# Substitutions in a minibinder against a DUF5335 family protein

The target was a DUF5335 family protein from Kribbella sp.

Target sequence: MITTTTITEIEPDDWQAELDRLTWQHEGDYVTIEVVGASLGDQVEVDRLPFAYVTYDHKADTALIVVGGTTARLPVALRHLITRPVKVVIDQEADSLLITDSDDTTTVVRFYRGE

Starting binder sequence: MSEEEKKIKILEEFIELIDKVKKSAKKPSDRVKAIMLNLLVADLLNEPGDEKEILKLIEELGIDKDSKEYKDFMKYMYN

The predicted pose of the binder on its target:
């Protein structure tokens, strides 16, 4: 085993459970969401907004990241849908979640501790 | 040192170099590429790997070809 890496690819059978764990782990955090792809270039979609949840729906084969809506007074600010994800990677040192779709577009979610 | 231990050491040292590139990356695309290269190199412990993709990412990231870590990796794994 290589002991110096904190980067883990999550097996598809574990995506739902691991994303649920990340949601619970990052309760109260803020997120930046960046979209990196060959056809669109790098784009910042969310800049340090309240994290609500991330989940995988195996019936629809979609991942969903929700930002805002964390209290009754905060409306949902963004629903970022990722259709047909093919790779889910956690970079523990960078507090980052990477989801690559079938079009080779990677969504990078970075978590920031809430105060 | 056994051949397995030597392989692990060479891979670990190259992964450390890749991690330095990841941490210094200015563009999100370079950070994503470094993460993917890390995974591909780590997988070489257990399977032959995708040499073409590995070499492509090394080139795209501008990995220091004069570094000991790169030279050891290339000699052991591809020469």
């Amino acid at each position: 085993m290589i002991t110096t890496t904190t980067i883990t690819e999550i097996e598809p059978d574990d995506w739902q459970a691991e994303l649920d764990r990340l949601t619970w782990q990052h309760e109260g955090d803020y997120v930046t969401i960046e979209v990196v792809g060959a056809s669109l270039g790098d784009q910042v979609e969310v800049d340090r907004l309240p994290f609500a949840y991330v989940t995988y729906d195996h019936k629809a084969d979609t991942a969903l990241i929700v930002v805002g809506g964390t209290t009754a007074r905060l409306p949902v600010a963004l629903r970022h849908l990722i259709t047909r994800p093919v790779k889910v990677v956690i970079d523990q040192e960078a507090d980052s979640l990477l989801i690559t779709d079938s079009d080779d577009t990677t969504t990078v979610v970075r978590f920031y501790r809430g105060e | 040192m056994s051949e397995e231990e030597k392989k692990i050491k060479i891979l670990e040292e190259f992964i450390e170099l890749i991690d330095k590139v990841k941490k210094s990356a200015k563009k999100p695309s370079d950070r994503v590429k470094a993460i993917m290269l890390n995974l591909l190199v780590a997988d070489l412990l257990n399977e032959p790997g995708d040499e073409k993709e590995i070499l492509k990412l090394i080139e795209e990231l501008g990995i220091d070809k004069d570094s000991k870590e790169y030279k050891d990796f290339m000699k052991y794994m591809y020469n």

All structures and binding effects described here were computed, not measured.

1. K22Y greatly reduced predicted binding relative to the starting binder, the first template (the best design so far, on which each candidate was built). Binder Lys22, in helix 1, had formed a salt bridge with target Asp91. The candidate could not be placed confidently on the target, plausibly because neutral tyrosine cannot replace that charge pair.

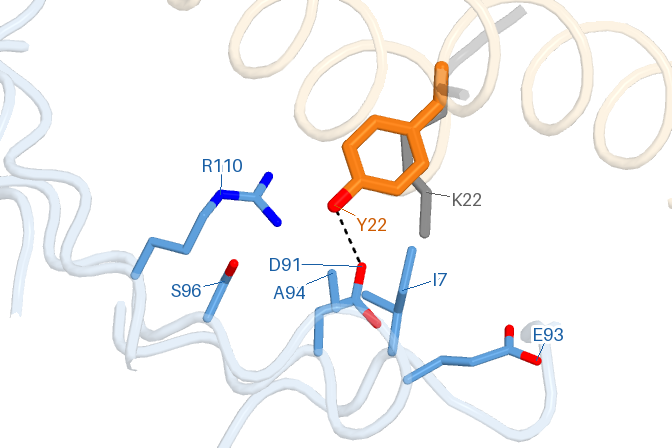
K22Y near target Ile7, Asp91 and Glu93, with the old side chain gray, the new one orange and target residues blue. Throughout, dashed lines are the polar contacts of just the one model drawn; only those that persist from model to model count as bonds in the text.

2. With D19E+S29G+A42L+L45V, predicted binding was reduced. Binder Asp19 had lain near target Glu93, Ser29 had made a backbone hydrogen bond to target Asp42, and Leu45 had rested against target Ile2, which Ala42 only grazed. No reliable pose emerged. Glycine may have loosened helix 2, or valine fallen short of Ile2, but the effects could not be separated.

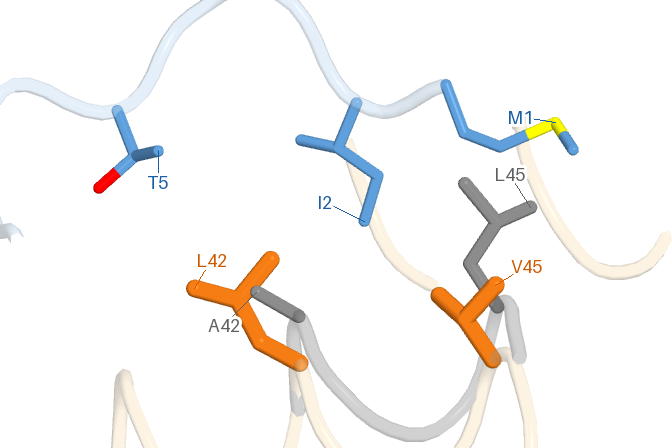
A42L and L45V beside target Met1, Ile2 and Thr5.

3. P28L+N38R+L39F+L45K, all in helix 2, sharply reduced predicted binding. In the template, Pro28 met target Asp42, Asn38 met Thr5 and Ile7, Leu39 met Ile7 and Val89, and Leu45 met Ile2. The candidate's placement was uncertain. Two new positive charges and a bulkier ring may have suited these largely nonpolar partners poorly.

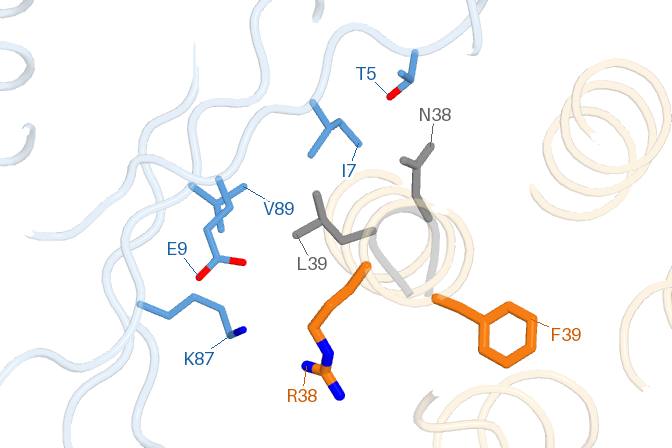
N38R and L39F overlaid on the template's pose, with target Thr5, Ile7 and Val89.

4. E16P reduced predicted binding. Binder Glu16 had only brushed target Thr4, so there was little direct contact to lose, yet the candidate found no dependable pose. Proline lacks the backbone amide hydrogen that a helix needs, and it probably disturbed helix 1.

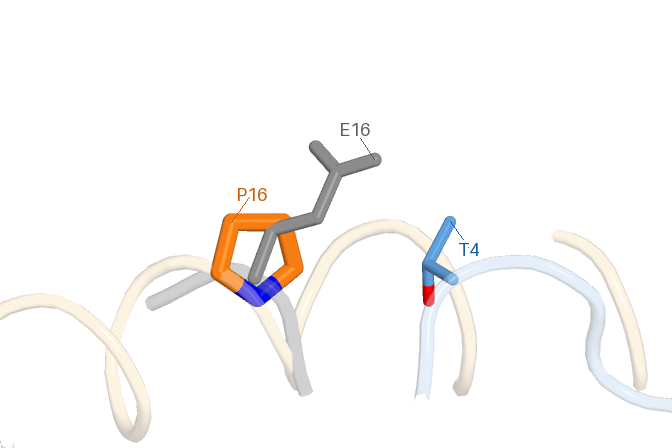
E16P overlaid on the template's pose, near target Thr4.

5. When N38R was made alone, predicted binding was greatly reduced. Binder Asn38 had hydrogen-bonded to target Thr5 and lain against Ile7, whereas arginine gave no convincing complex. A long, charged side chain apparently fitted this site badly, which could also have been enough to account for candidate 3.

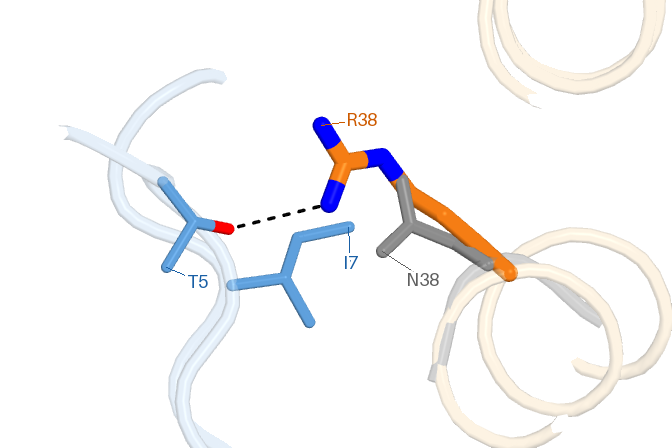
N38R with target Thr5 and Ile7.

6. The combination I15L+K23L+P28I+V32L strongly reduced predicted binding. Binder Ile15 had touched target Ile2, Pro28 had touched target Asp42, and Val32 had sat against target Val36 and Thr106. Leucine at 23 could not keep the lysine's salt bridge to target Glu93. Either the lost charge or the altered shapes might explain why no clear pose was found.

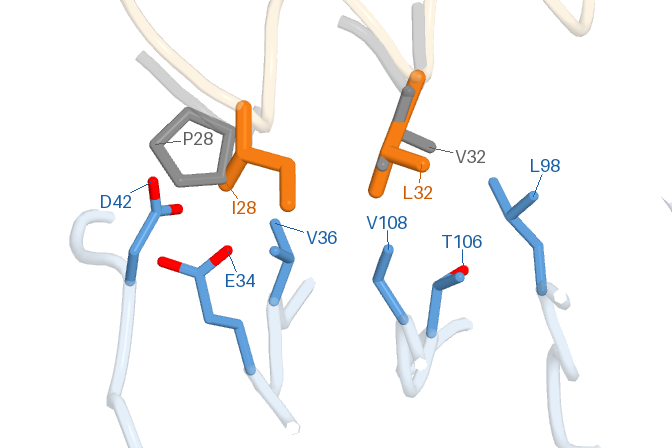
V32L and P28I among target Val36, Asp42 and Thr106.

7. I15A left predicted binding reduced. Binder Ile15 had provided a hydrophobic contact between helix 1 and target Ile2, and the candidate had no well-defined position on the target. Alanine's methyl group was probably too small to maintain that contact or to support the surrounding binder structure.

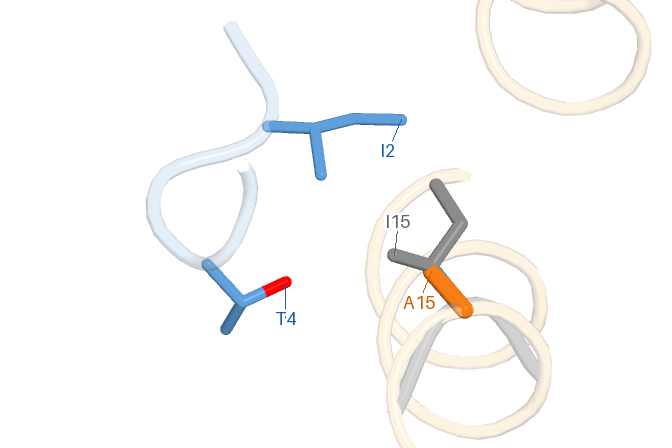
I15A overlaid on the template's pose, with target Ile2 and Thr4.

8. With E4K+P28A+N38Y+N46E, predicted binding was greatly improved. Binder Tyr38 kept the contact with target Ile7 and hydrogen-bonded to the backbone of Thr3, where asparagine had bonded to Thr5. Binder Ala28 lay against target Glu34 and made a backbone hydrogen bond to Asp42, which proline had simply rested against. Positions 4 and 46 had no lasting target contact before or after. Elsewhere, binder Lys22 gained contact with target Ile7, while binder Leu11 lost target Ile2. The changes at 28 and 38 seemed the likeliest contributors, although this candidate isolated neither. It became the template, carrying all four substitutions forward.

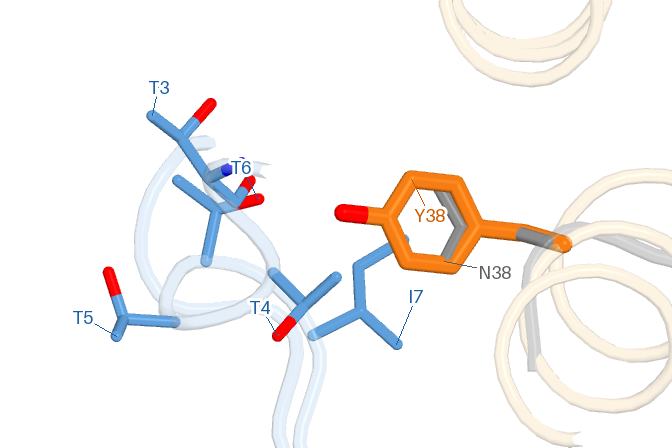
N38Y alongside target Thr3, Thr5 and Ile7.

9. K23Y+S29Y+Y38T+L39M greatly reduced predicted binding relative to the new template. It removed the charge that binder Lys23 offered target Glu93 and the ring that Tyr38 laid against target Ile7. It also altered binder Ser29, beside target Asp42, and Leu39, against target Ile7 and Val89. The resulting pose was unreliable, and no single substitution could be blamed.

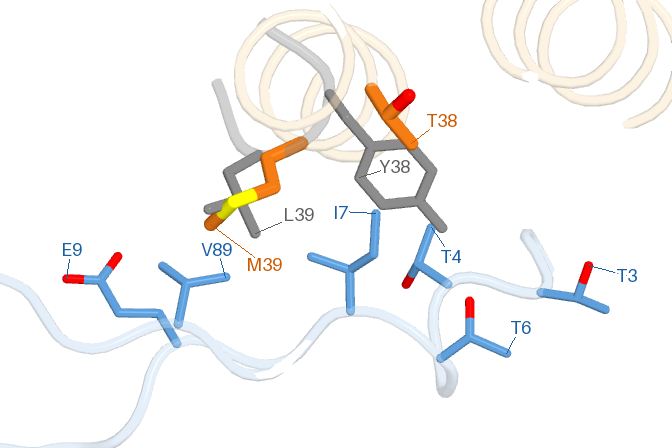
L39M and Y38T with target Thr3, Ile7 and Val89.

10. After D19R, predicted binding was sharply reduced. Binder Asp19, in helix 1, sat close to the similarly charged target Glu93, so reversing its charge might have been expected to help. Instead, the complex could not be modelled with confidence. The contacts did not explain this result.

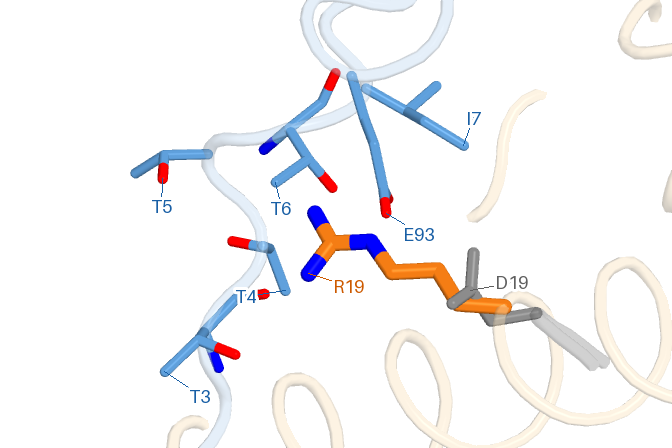
D19R overlaid on the template's pose, with target Thr5, Ile7 and Glu93.

11. V32H strongly reduced predicted binding. In this template, Val32 of helix 2 nestled against target Leu98 and Thr106, but histidine yielded no trustworthy pose. Its larger, more polar ring probably fitted poorly where a compact hydrophobic side chain had been.

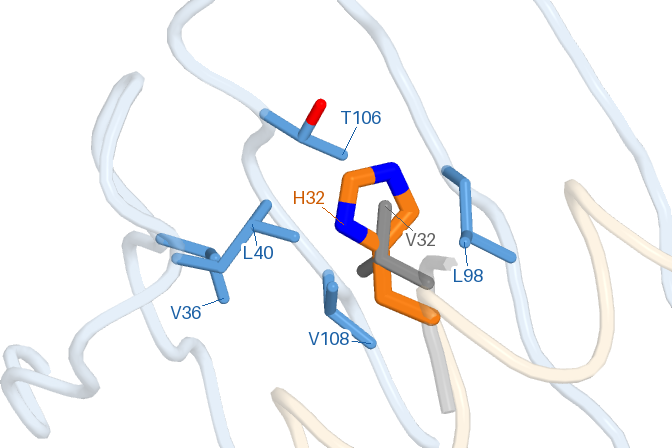
V32H among target Val36, Leu98 and Thr106.

12. I35Y, in helix 2, reduced predicted binding. Like isoleucine, binder Tyr35 contacted target Ile7 and Leu98, and it added packing and a hydrogen bond with Asp91. Binder Val32 also gained target Val36, but binder Lys22 and Leu39 both lost target Ile7. The larger ring may have displaced its neighbours, at a cost that outweighed its new contacts.

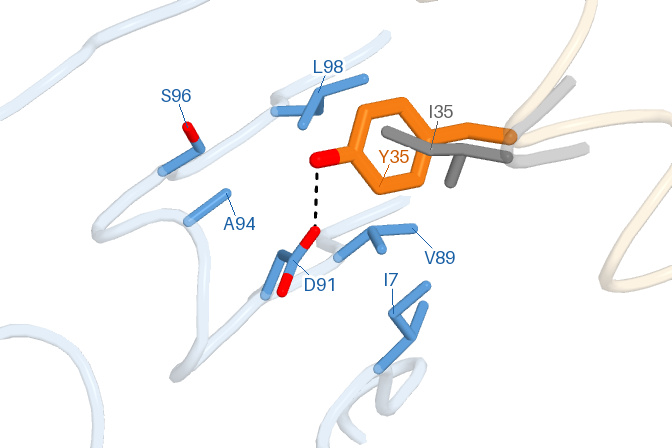
I35Y with target Ile7, Asp91 and Leu98.

13. I15M left predicted binding essentially unchanged, and the template was kept. Binder Ile15 now only skimmed target Ile2, and methionine made no persistent target contact. Binder Lys22 also lost its contact with target Ile7. Together with I15A, this suggested that hydrophobic bulk at 15 mattered more than exact shape, although the two were tested on different templates.

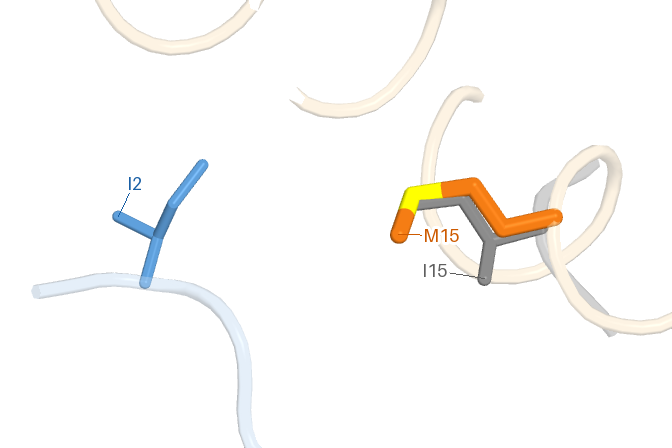
I15M beside target Ile2.

14. For E12I+K23R+V32W+I35H, predicted binding was greatly reduced. Binder Glu12 had been in marginal contact with target Met1 and Ile2, and arginine preserved the positive charge at 23. The candidate's pose was unresolved, but the likelier causes were bulky tryptophan at 32, facing target Leu98 and Thr106, and polar histidine at 35, facing target Ile7 and Leu98.

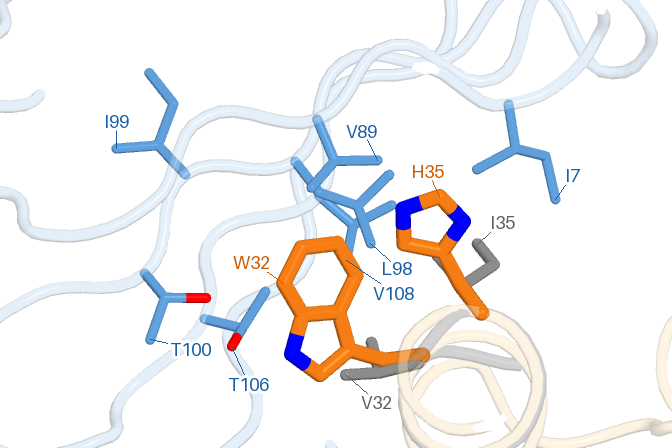
V32W and I35H overlaid on the template's pose, with target Ile7, Leu98 and Thr106.

15. Y38Q reduced predicted binding. Binder Gln38 still touched target Ile7 but lacked tyrosine's hydrogen bond to the Thr3 backbone, and binder Lys22 lost its own contact with Ile7. This single substitution supported a role for Tyr38 in candidate 8, perhaps because a rigid ring offers both a packing surface and a far-reaching hydroxyl group.

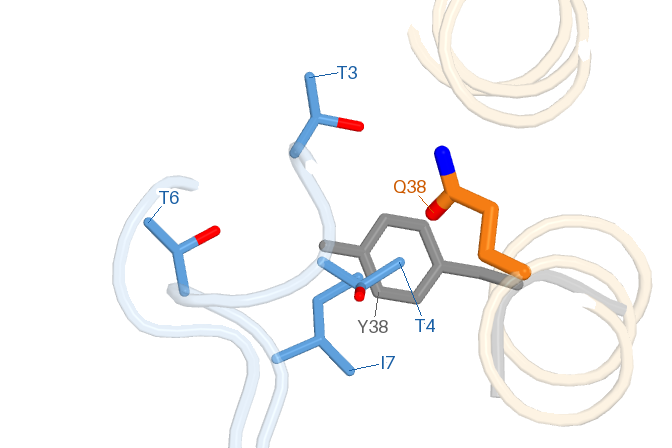
Y38Q with target Thr3 and Ile7.

16. R31Y, in helix 2, improved predicted binding. Binder Arg31 had formed a salt bridge with target Glu34. Tyrosine gave this up but hydrogen-bonded to target Asp91 and Ser96, and packed against both of them as well as Leu98, Val108 and Arg110. An aromatic ring tipped with a hydroxyl evidently suited this mixed polar and nonpolar patch. The candidate became the template.

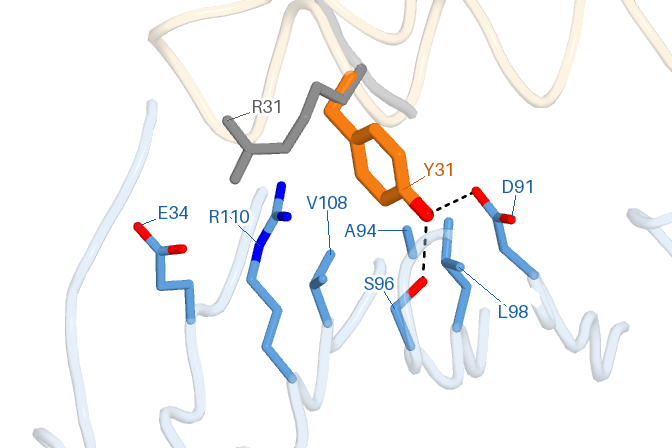
R31Y among target Glu34, Asp91, Ser96, Leu98, Val108 and Arg110.

17. K22E+A28Q+Y31H+E46Q sharply reduced predicted binding, and no credible pose remained. Glutamate at binder position 22 probably turned the attraction to target Asp91 into repulsion, while the shorter His31 may have failed to reach target Asp91 and Ser96. Binder Gln28 added bulk near target Glu34 and Asp42, whereas position 46 had no regular partner. Their separate effects were unknown.

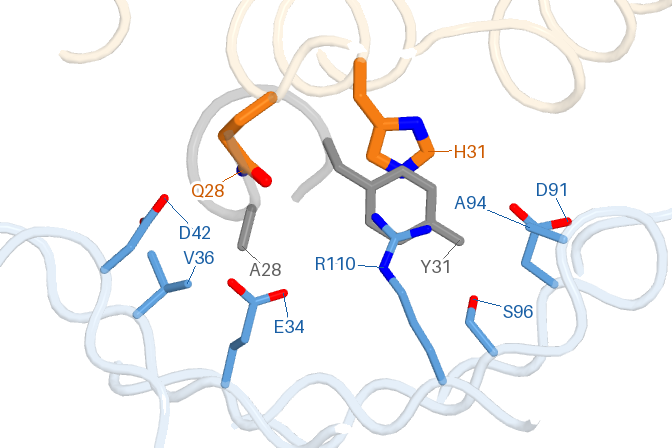
Y31H and A28Q overlaid on the template's pose, with target Glu34, Asp42, Asp91 and Ser96.

18. With I15K+K27D+Y31G+M36R, predicted binding was greatly reduced. Glycine removed the whole side chain of binder Tyr31, and Lys15 put a charge where isoleucine had met target Ile2. Binder Asp27, in a loop near target Asp42, and Arg36, replacing a methionine against target Lys87, each risked like-charge repulsion. Any of these could have contributed, and the candidate could not be positioned reliably.

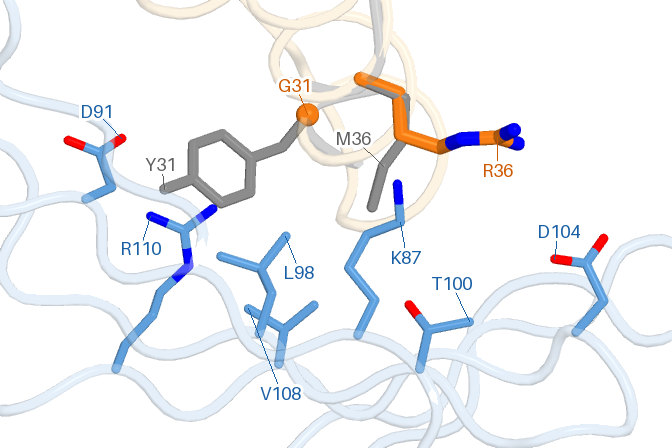
Y31G and M36R overlaid on the template's pose, with target Lys87, Asp91 and Leu98.

The best design overall was candidate 16, which carried E4K+P28A+R31Y+N38Y+N46E. Its predicted binding was greatly improved over the start, and its interface was modelled with confidence.

Final binder sequence: MSEKEKKIKILEEFIELIDKVKKSAKKASDYVKAIMLYLLVADLLEEPGDEKEILKLIEELGIDKDSKEYKDFMKYMYN

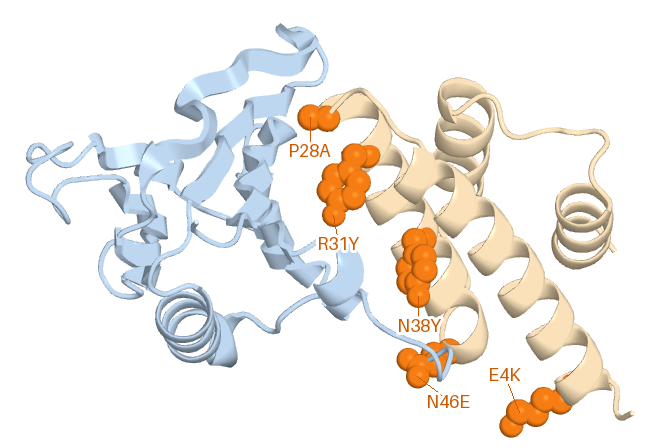
The final complex, with the target pale blue, the binder pale orange and side chains that differ from the start as orange spheres.

The predictions favor a binder whose helix 2 covers the target's strands with two tyrosines and several aliphatic side chains. Binder Tyr31 joins packing on target Leu98 and Val108 with hydrogen bonds to Asp91 and Ser96. Binder Tyr38 lies against target Ile7, although its bond to Thr3 was not evident in the final model. Compact Val32 and Ile35 were preferred to the rings tried in their place. Binder Ala28 and Ser29, at target Asp42, and Leu39, at target Ile7 and Val89, also carry the interface, but none was varied alone.

On helix 1, the predictions favor Lys22 opposite target Asp91 and, less certainly, Lys23 opposite target Glu93. A sizeable hydrophobic residue appears useful at binder position 15, which joins Leu45 of helix 2 against target Ile2. The changes to avoid are proline within helix 1, arginine at binder position 19 or 38, loss of the positive charge at 22, and added bulk at 32 or 35.